The target is a SpoVG family protein from an unclassified Candidatus Peregrinibacteria, and the sequence shown may be one domain of it: MTDFQISDVRIIPVHPNGGLVAFASCIINRKLYLSSIAIHKKLDGSGLRLTYPTKKGSGKDFTIFHPLEPSLSKTMEEAVFAEYQRLYD
The starting binder is a nanobody, numbered straight along the chain: QVQLQESGGGLVQAGGSLRVSCAASGRTLSDYNVAWFRQAPGKEREFLAAMLASNAELYGDSVRGRFTISRDYAKNSVDLQLDGLRPEDTAVYYCAAIDPRNYNLREEFFDYWGQGTQVTVSS

In silico complex, binder last:
Amino acid sequence: MTDFQISDVRIIPVHPNGGLVAFASCIINRKLYLSSIAIHKKLDGSGLRLTYPTKKGSGKDFTIFHPLEPSLSKTMEEAVFAEYQRLYD
Amino acid sequence: QVQLQESGGGLVQAGGSLRVSCAASGRTLSDYNVAWFRQAPGKEREFLAAMLASNAELYGDSVRGRFTISRDYAKNSVDLQLDGLRPEDTAVYYCAAIDPRNYNLREEFFDYWGQGTQVTVSS
């Protein structure tokens, strides 16, 4: 395995709110389940973006998880956007 | 340009299994987004599964848990294992490929198509 493998992508659409259109879950390397990944339509209409779940701390929001490597971020986006667009765009 | 050829179809009893294969010539198939579709007579073509160039695996809801997509690098192929087959799975199974810079996996966006392989499931 040369990089990260994404599987079991699932999309849960929501009533649109300020660009938020859905949540996603997936499995990384068949071993790590991630959920609550938010899918947003960009305000300028140029496409989709992901945000990762956060919790509030003193004065700041902190991610519960997020990809550290650009290649993982890109691979997750590609898989999630492909599934969202296949189902709902 | 890439040329796709499906194989592995045939007649099988309900509950049985088949493996269909999408082999490519001209180009390395792992450089494309590859999807399997099927079409039964009088019905619209249905998305089954995709193997993205990034190795991400996607499945349509009707086949999730029964069908498994995989890659065979030595054969330059993307295969679909069909388990738990039912008479309603009877269809022509098609392989298609698209440049991975396009994330749209709807059938109208695929540039390259195989000729299809018939799968028939008897009761």
Every structure here, and every gain, loss or tie in binding, is a computational estimate, not a measurement.

Problem: Weaker or stronger: the binder with T28A and Y103T?

Solution: Neither; predicted binding stays about the same, so the template is unchanged. T28, in CDR1, has no steady contact with the target, and neither does alanine. Y103, in CDR3, lies against A82 on a target helix. T103 gives up that contact and hydrogen-bonds to the target's Q85 instead. One plausible reading is that a small polar contact replaces a larger aromatic one at little net cost.

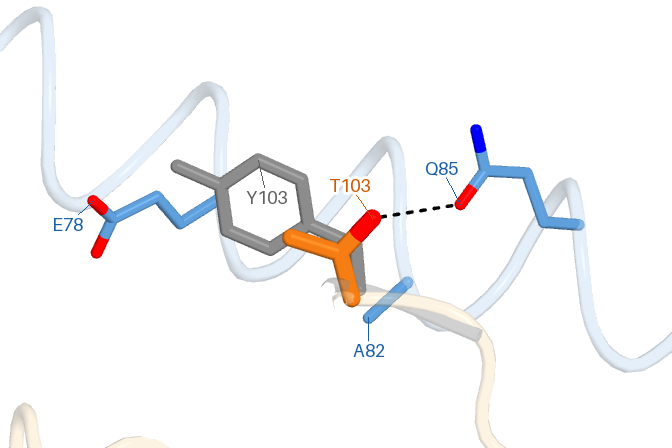
Close-up of Y103T, with the old side chain in gray, the new one in orange and the target's E78, A82 and Q85 in blue. Dashes in these pictures mark polar contacts in a single prediction; a bond that most other predictions lack is treated as absent in the text.

Problem: I'm worried A56L and R106S might wreck binding. Should I be?

Solution: Yes, binding is predicted to worsen, and by a lot. The template stays as it was. A56, in CDR2, rests against I6 in a target loop, while the side chain of R106, in CDR3, hydrogen-bonds to the backbone of the target's D89. The model finds no dependable placement for the new pair, so there are no new contacts to read. Leucine may be too bulky for alanine's spot, and serine is much shorter than arginine, but the two effects can't be separated.

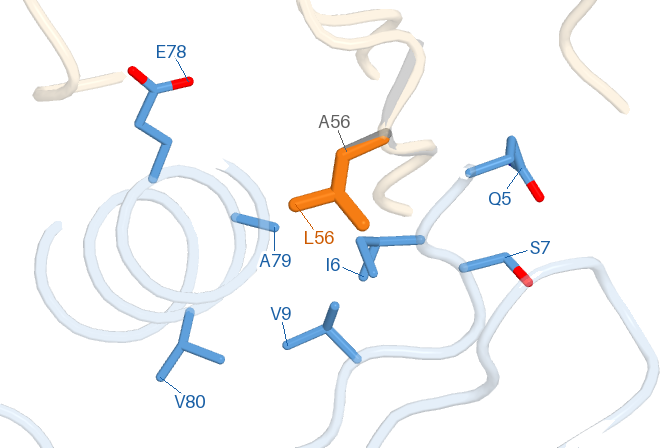
Close-up of A56L, laid onto the earlier design's pose, near the target's Q5, I6, V9 and A79.

Problem: Should I prioritize E57G and L58R when choosing which binders to make?

Solution: No, deprioritize them; predicted binding falls far below the template, which is kept. Both residues are in CDR2. E57 forms a salt bridge with the target's R30, a hydrogen bond to Q5 and a backbone-to-backbone hydrogen bond with I6. Its neighbor L58 makes a greasy contact with the target's V9. Glycine has no side chain to offer R30, and arginine puts a charge where a greasy group sat. Either could be the problem, and the variant's own pose is too uncertain to settle it.

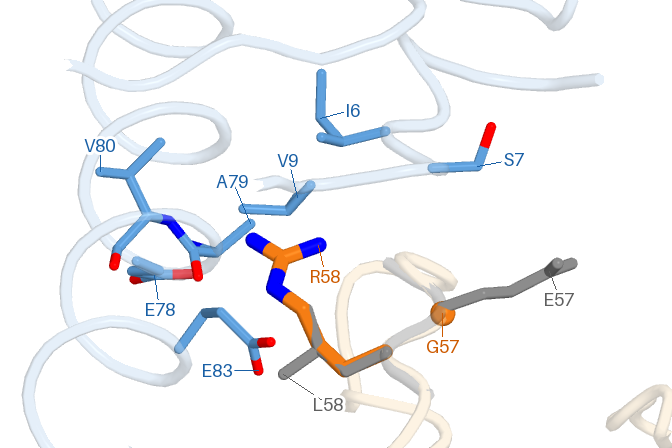
Close-up of E57G and L58R, laid onto the earlier design's pose, near the target's I6, V9, A79 and E83.

Problem: Weaker or stronger: the binder with E57L and L105F?

Solution: Weaker, and by a wide margin in the prediction, so neither substitution is carried forward. This time the pose can be read. L57 keeps the backbone hydrogen bond with the target's I6 and leans on Q5 and S7, but the salt bridge with R30 is gone. In CDR3, L105 touches the target's A82 and R86, while F105 touches only A82. Elsewhere, L58 gains contact with A82, and the binder's R64 loses its salt bridge with the target's D8. The likeliest inference is that leucine, having no charge, can't answer R30, though L105F may add to the damage.

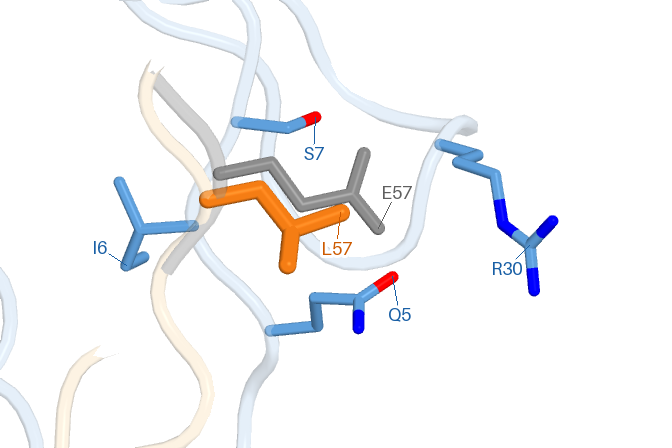
Close-up of E57L, with the target's Q5, I6, S7 and R30.

Problem: I'm worried Y103I and N104M might wreck binding. Should I be?

Solution: No, together they should enhance it; the prediction is better, and both join the template. These are neighbors in CDR3, facing a target helix. Y103 touches A82, while I103 reaches both F81 and A82. N104 only grazes Q85, but M104 lies firmly against it. Two greasier side chains probably suit this stretch of helix, where F81 and A82 are themselves greasy. The design doesn't show how much each one contributes.

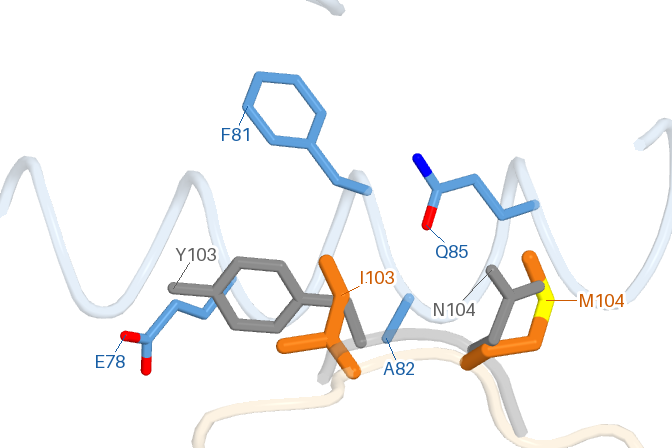
Close-up of Y103I and N104M, with the target's E78, F81, A82 and Q85.

Problem: Should I prioritize I103V and R106T when choosing which binders to make?

Solution: No, deprioritize them; binding is predicted to fall steeply, and the template keeps I103 and R106. I103 covers the target's F81 and A82, and R106 hydrogen-bonds through its side chain to the backbone of D89. Valine is still greasy but smaller than isoleucine. Threonine is far shorter than arginine and uncharged, so it may not reach D89. That makes R106T a reasonable suspect, but no more than that, because the model can't place this variant reliably.

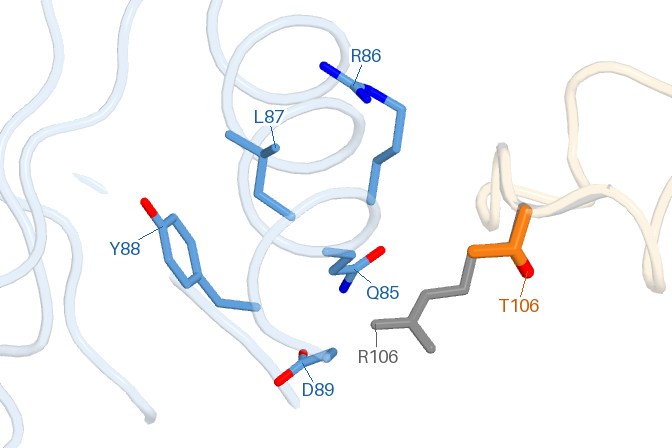
Close-up of R106T, laid onto the earlier design's pose, near the target's Q85, R86, Y88 and D89.

Problem: Weaker or stronger: the binder with L52N and L105G?

Solution: Weaker, with a large predicted drop, so the template stands. L52, in CDR2, sits lightly near the target's E78, A79 and A82, and L105, in CDR3, touches A82 and R86. Asparagine is polar where leucine was greasy, and glycine removes the side chain altogether. The design therefore strips greasy surface from two places at once, which probably hurts. With no trustworthy pose, the blame can't be divided.

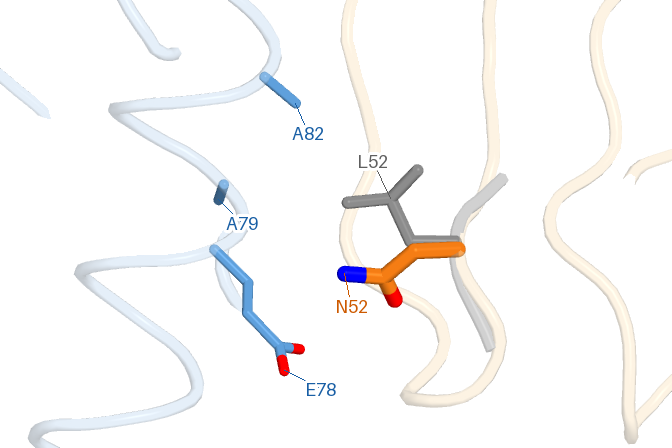
Close-up of L52N, laid onto the earlier design's pose, near the target's E78, A79 and A82.

Problem: I'm worried A56S and I103Y might wreck binding. Should I be?

Solution: Yes, binding is predicted to worsen sharply, and neither substitution is kept. The contacts don't say why. S56 gains a side-chain hydrogen bond to the backbone of the target's I6 and rests against that residue more firmly than A56 did. Y103, the residue the starting binder had here, touches F81, A82 and Q85, one more than I103. L52 even settles against A79. It's a useful warning that a fuller set of contacts doesn't guarantee a better prediction.

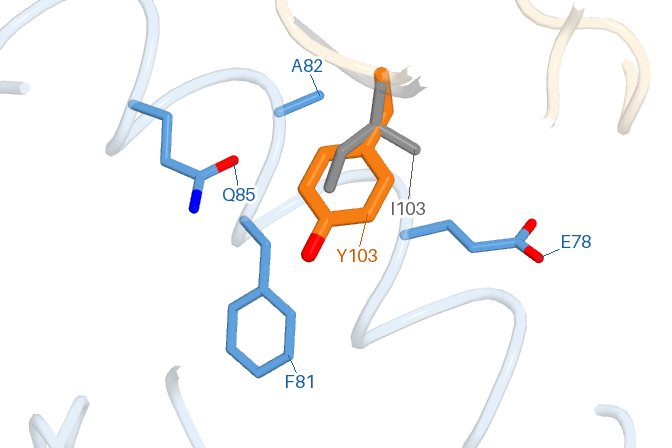
Close-up of I103Y, with the target's E78, F81, A82 and Q85.

Problem: Should I prioritize L58H and M104N when choosing which binders to make?

Solution: No, deprioritize them; predicted binding is far worse, and the template is unchanged. L58 sits in CDR2 against the target's V9, and M104 sits in CDR3 against Q85. Histidine is more polar than leucine, so it's probably a poor partner for V9. M104N brings back the asparagine of the starting binder and gives up methionine's greasy bulk. The variant has no reliable pose, so the design alone can't say which change matters more.

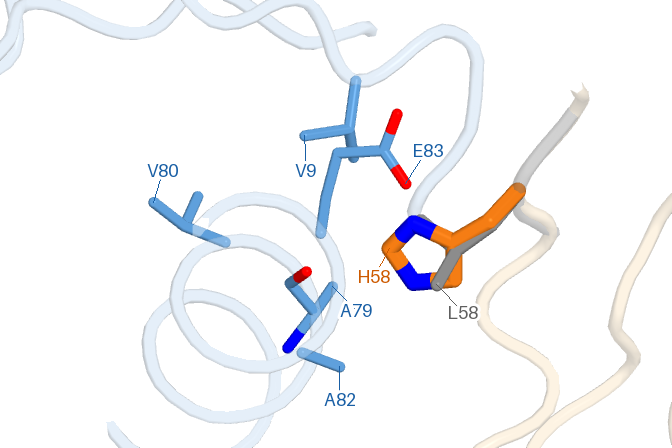
Close-up of L58H, laid onto the earlier design's pose, near the target's V9, A79, A82 and E83.

Problem: Weaker or stronger: the binder with L58D and R106K?

Solution: Weaker, by a large predicted margin, so L58 and R106 both stay. Aspartate puts a negative charge where L58 met the greasy V9, and the target's acidic E83 is close by, so both polarity and charge look unfavorable. Lysine keeps arginine's positive charge but not its shape, and it's unclear whether it could replace R106's hydrogen bond to the backbone of D89. The model offers no firm pose, so L58D is a suspect and not a proven cause.

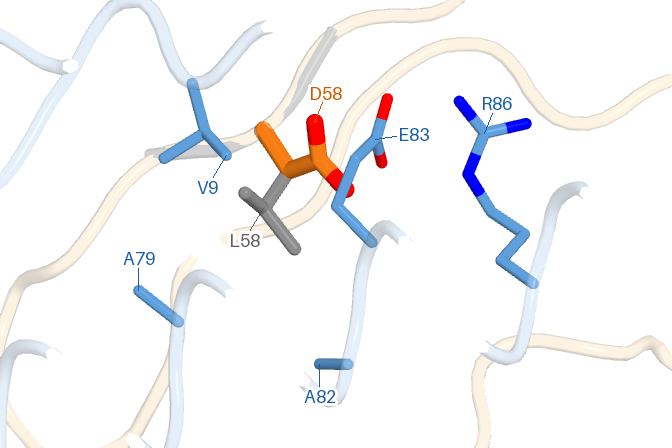
Close-up of L58D, laid onto the earlier design's pose, near the target's V9, A79, A82, E83 and R86.

Problem: I'm worried E57G and M104K might wreck binding. Should I be?

Solution: Yes, binding is predicted to worsen, clearly though not drastically, and the template holds. G57 keeps the backbone hydrogen bond with the target's I6 but loses E57's links to Q5 and its salt bridge with R30. K104 only brushes Q85, where M104 sat firmly. The backbone hydrogen bond from N55 to Q5 disappears too, while the binder's R64 gains a salt bridge with the target's E83. Leaving R30 without its acidic partner is a likely cost, with M104K a possible second one.

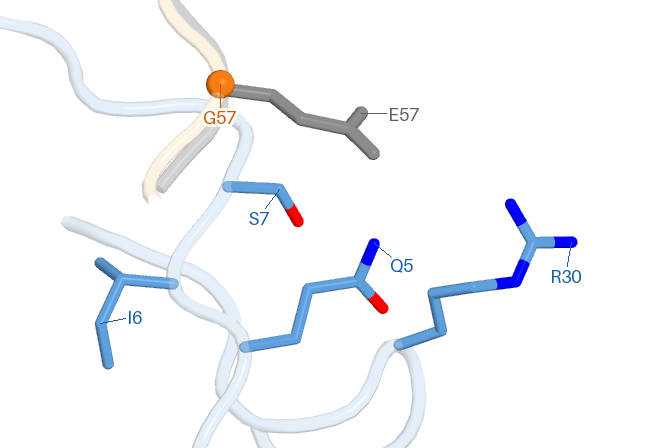
Close-up of E57G, with the target's Q5, I6, S7 and R30.

Problem: Should I prioritize E107P and F110L when choosing which binders to make?

Solution: Yes, prioritize them; binding is predicted to rise, and both substitutions enter the template. Yet neither position, before or after, has a steady contact with the target. Both lie late in CDR3, and the one recorded change nearby is a loss: L105 no longer touches the target's A82. The contacts don't explain the gain. Proline is stiffer than glutamate, so a steadier loop is possible, but that's only a guess.

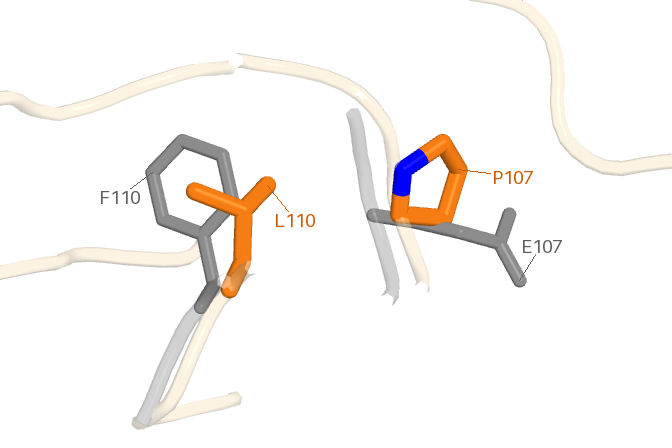
Close-up of E107P and F110L, where no target residue is close enough to be drawn.

Problem: Weaker or stronger: the binder with L52R and L58I?

Solution: Weaker, with a large predicted loss, so both leucines remain. L52 lies against A79 on the target's helix, and L58 against V9. Arginine brings a charge and extra length to a spot that holds a greasy side chain, which makes it the more obvious suspect. Isoleucine is as greasy as leucine but branches differently, so a poorer fit can't be excluded. No dependable pose is available to decide between them.

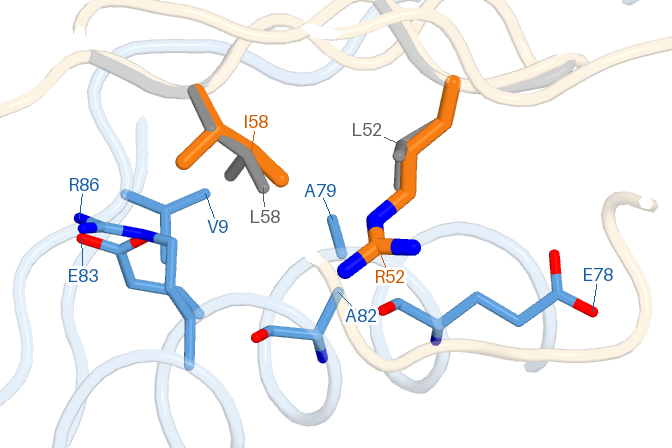
Close-up of L58I and L52R, laid onto the earlier design's pose, near the target's V9, E78, A79 and E83.

Problem: I'm worried S54N and I103T might wreck binding. Should I be?

Solution: Yes, binding is predicted to worsen badly, and the template keeps S54 and I103. S54, in CDR2, has only loose contact with the target's T2, T75 and E78. I103 does more, lying against F81, A82 and Q85. Threonine is smaller and more polar than isoleucine, so it probably covers that greasy patch less well. S54N could also contribute, and the variant's placement is too uncertain to tell.

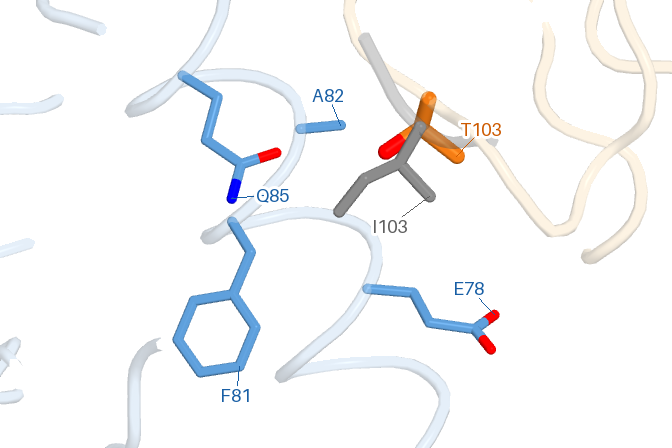
Close-up of I103T, laid onto the earlier design's pose, near the target's E78, F81, A82 and Q85.

Problem: Should I prioritize L52I and E57D when choosing which binders to make?

Solution: No, deprioritize them; predicted binding drops a long way, and the template is kept. These are both conservative swaps in CDR2. Isoleucine stays greasy where L52 meets the target's A79, and aspartate keeps the negative charge that E57 offers R30. Aspartate is shorter, however, and isoleucine has a different shape, so fit may matter here as well as chemistry. Without a reliable pose, that remains an inference about the pair.

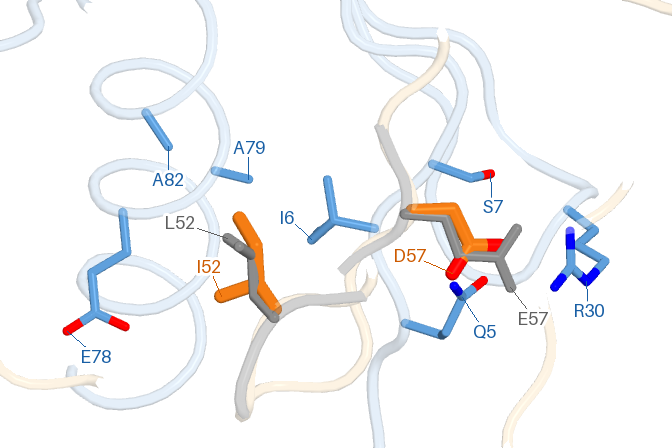
Close-up of E57D and L52I, laid onto the earlier design's pose, near the target's Q5, I6, R30 and A79.

Problem: Weaker or stronger: the binder with I103L and M104N?

Solution: Neither; the prediction is about level, so the template keeps I103 and M104. L103 shifts its contacts from the target's F81, A82 and Q85 to E78 and A82, while N104 merely skims Q85. R106 also loses a hydrogen bond to the backbone of R86. Leucine is as greasy as isoleucine and similar in size, which may be why position 103 tolerates it. The result also suggests that M104N needn't be costly, which throws more suspicion on L58H in the earlier design that paired the two.

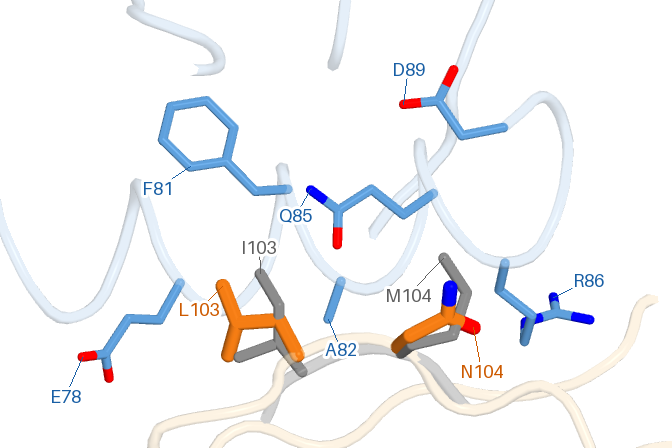
Close-up of I103L and M104N, with the target's E78, F81, A82, Q85 and R86.

Problem: I'm worried S54P and E57Q might wreck binding. Should I be?

Solution: Yes, binding is predicted to worsen greatly, and neither change is adopted. Glutamine is nearly the same size as glutamate but has no charge, so it can't form E57's salt bridge with the target's R30. That loss is a likely contributor. S54 has only light contact with the target, but proline could still disturb the shape of CDR2. The model gives no firm pose for the variant, so the two remain tangled.

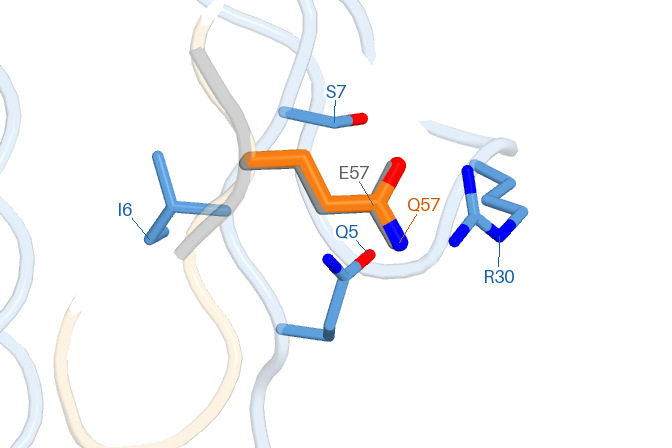
Close-up of E57Q, laid onto the earlier design's pose, near the target's Q5, I6, S7 and R30.

Problem: Should I prioritize P100S and E108R when choosing which binders to make?

Solution: Yes, prioritize them; binding is predicted to rise, and both substitutions join the template. Once more, the changes are in CDR3 but away from the target: neither position has a steady contact before or after. The contacts leave the improvement unexplained. An effect on the loop's own shape is possible, but nothing here demonstrates it, and the credit belongs to the pair.

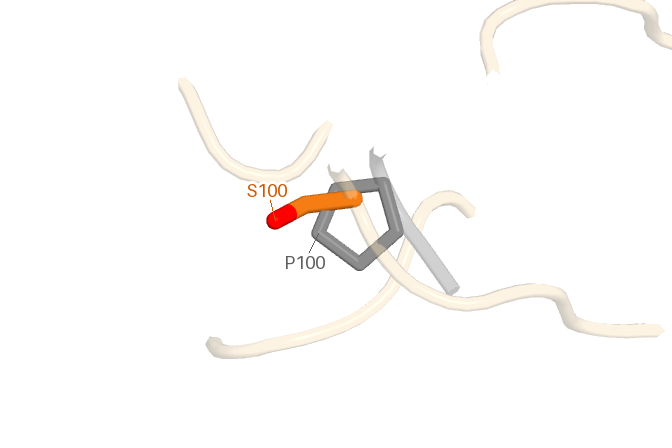
Close-up of P100S, where no target residue is close enough to be drawn.

Problem: Weaker or stronger: the binder with E57D and I103A?

Solution: Weaker, by a large predicted margin, so E57 and I103 stay. D57 actually does well on paper. It keeps the hydrogen bonds to the target's Q5 and I6 and the salt bridge with R30, and adds contacts with S7 and D8. A103 is the visible loss, with only faint contact with A82 and Q85 and none with F81. L105 gains contact with R86. Alanine is probably too small to cover the greasy patch, though E57D can't be cleared.

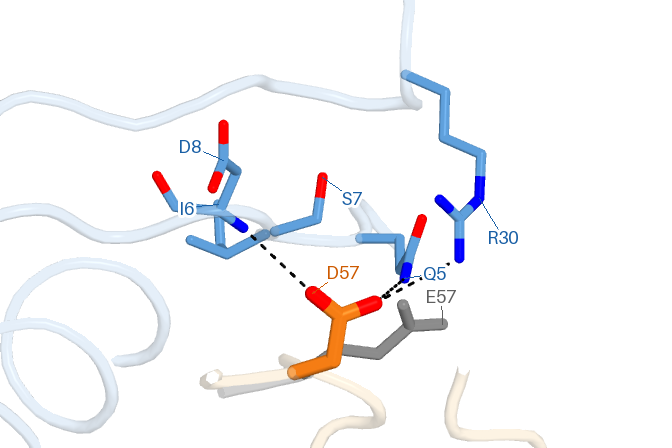
Close-up of E57D, with the target's Q5, I6, S7, D8 and R30.

The overall best is therefore the template with Y103I, N104M, E107P, F110L, P100S and E108R, predicted to bind far more strongly than the starting nanobody: QVQLQESGGGLVQAGGSLRVSCAASGRTLSDYNVAWFRQAPGKEREFLAAMLASNAELYGDSVRGRFTISRDYAKNSVDLQLDGLRPEDTAVYYCAAIDSRNIMLRPRFLDYWGQGTQVTVSS

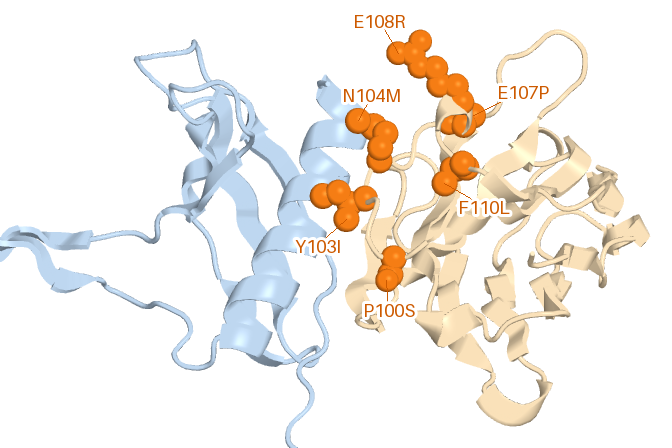
The whole final complex, with the target in pale blue, the binder in pale orange and the side chains that differ from the start as orange spheres.

What does this target want from a binder? The predictions favor a greasy, medium-sized side chain at position 103, set against F81 and A82 on the target's helix. Isoleucine serves well and leucine appears to be tolerated, while designs with valine, threonine, alanine or a return to tyrosine all fall well behind, each alongside a second change. Methionine at 104 adds contact with Q85, but asparagine may do nearly as well.

In CDR2, position 57 wants an acid for the target's R30, and glutamate is the safest choice. Every design that replaces it is predicted to be worse, even with aspartate, which keeps the charge. Leucines at 52 and 58 suit the greasy contacts with A79 and V9. Avoid polar or charged replacements there, and be wary even of isoleucine. Keep alanine at 56, since designs with leucine or serine both do poorly. In CDR3, keep R106, which reaches the backbone of D89: serine, threonine and lysine all appear in designs that fall far behind. Keep L105 too, though its replacements were never tested alone.

Finally, leave room for changes that never touch the target. The pairs at 107 and 110, and at 100 and 108, are both predicted to help for reasons the contacts don't reveal. Because substitutions came in pairs throughout, the sensible next step is to test them singly.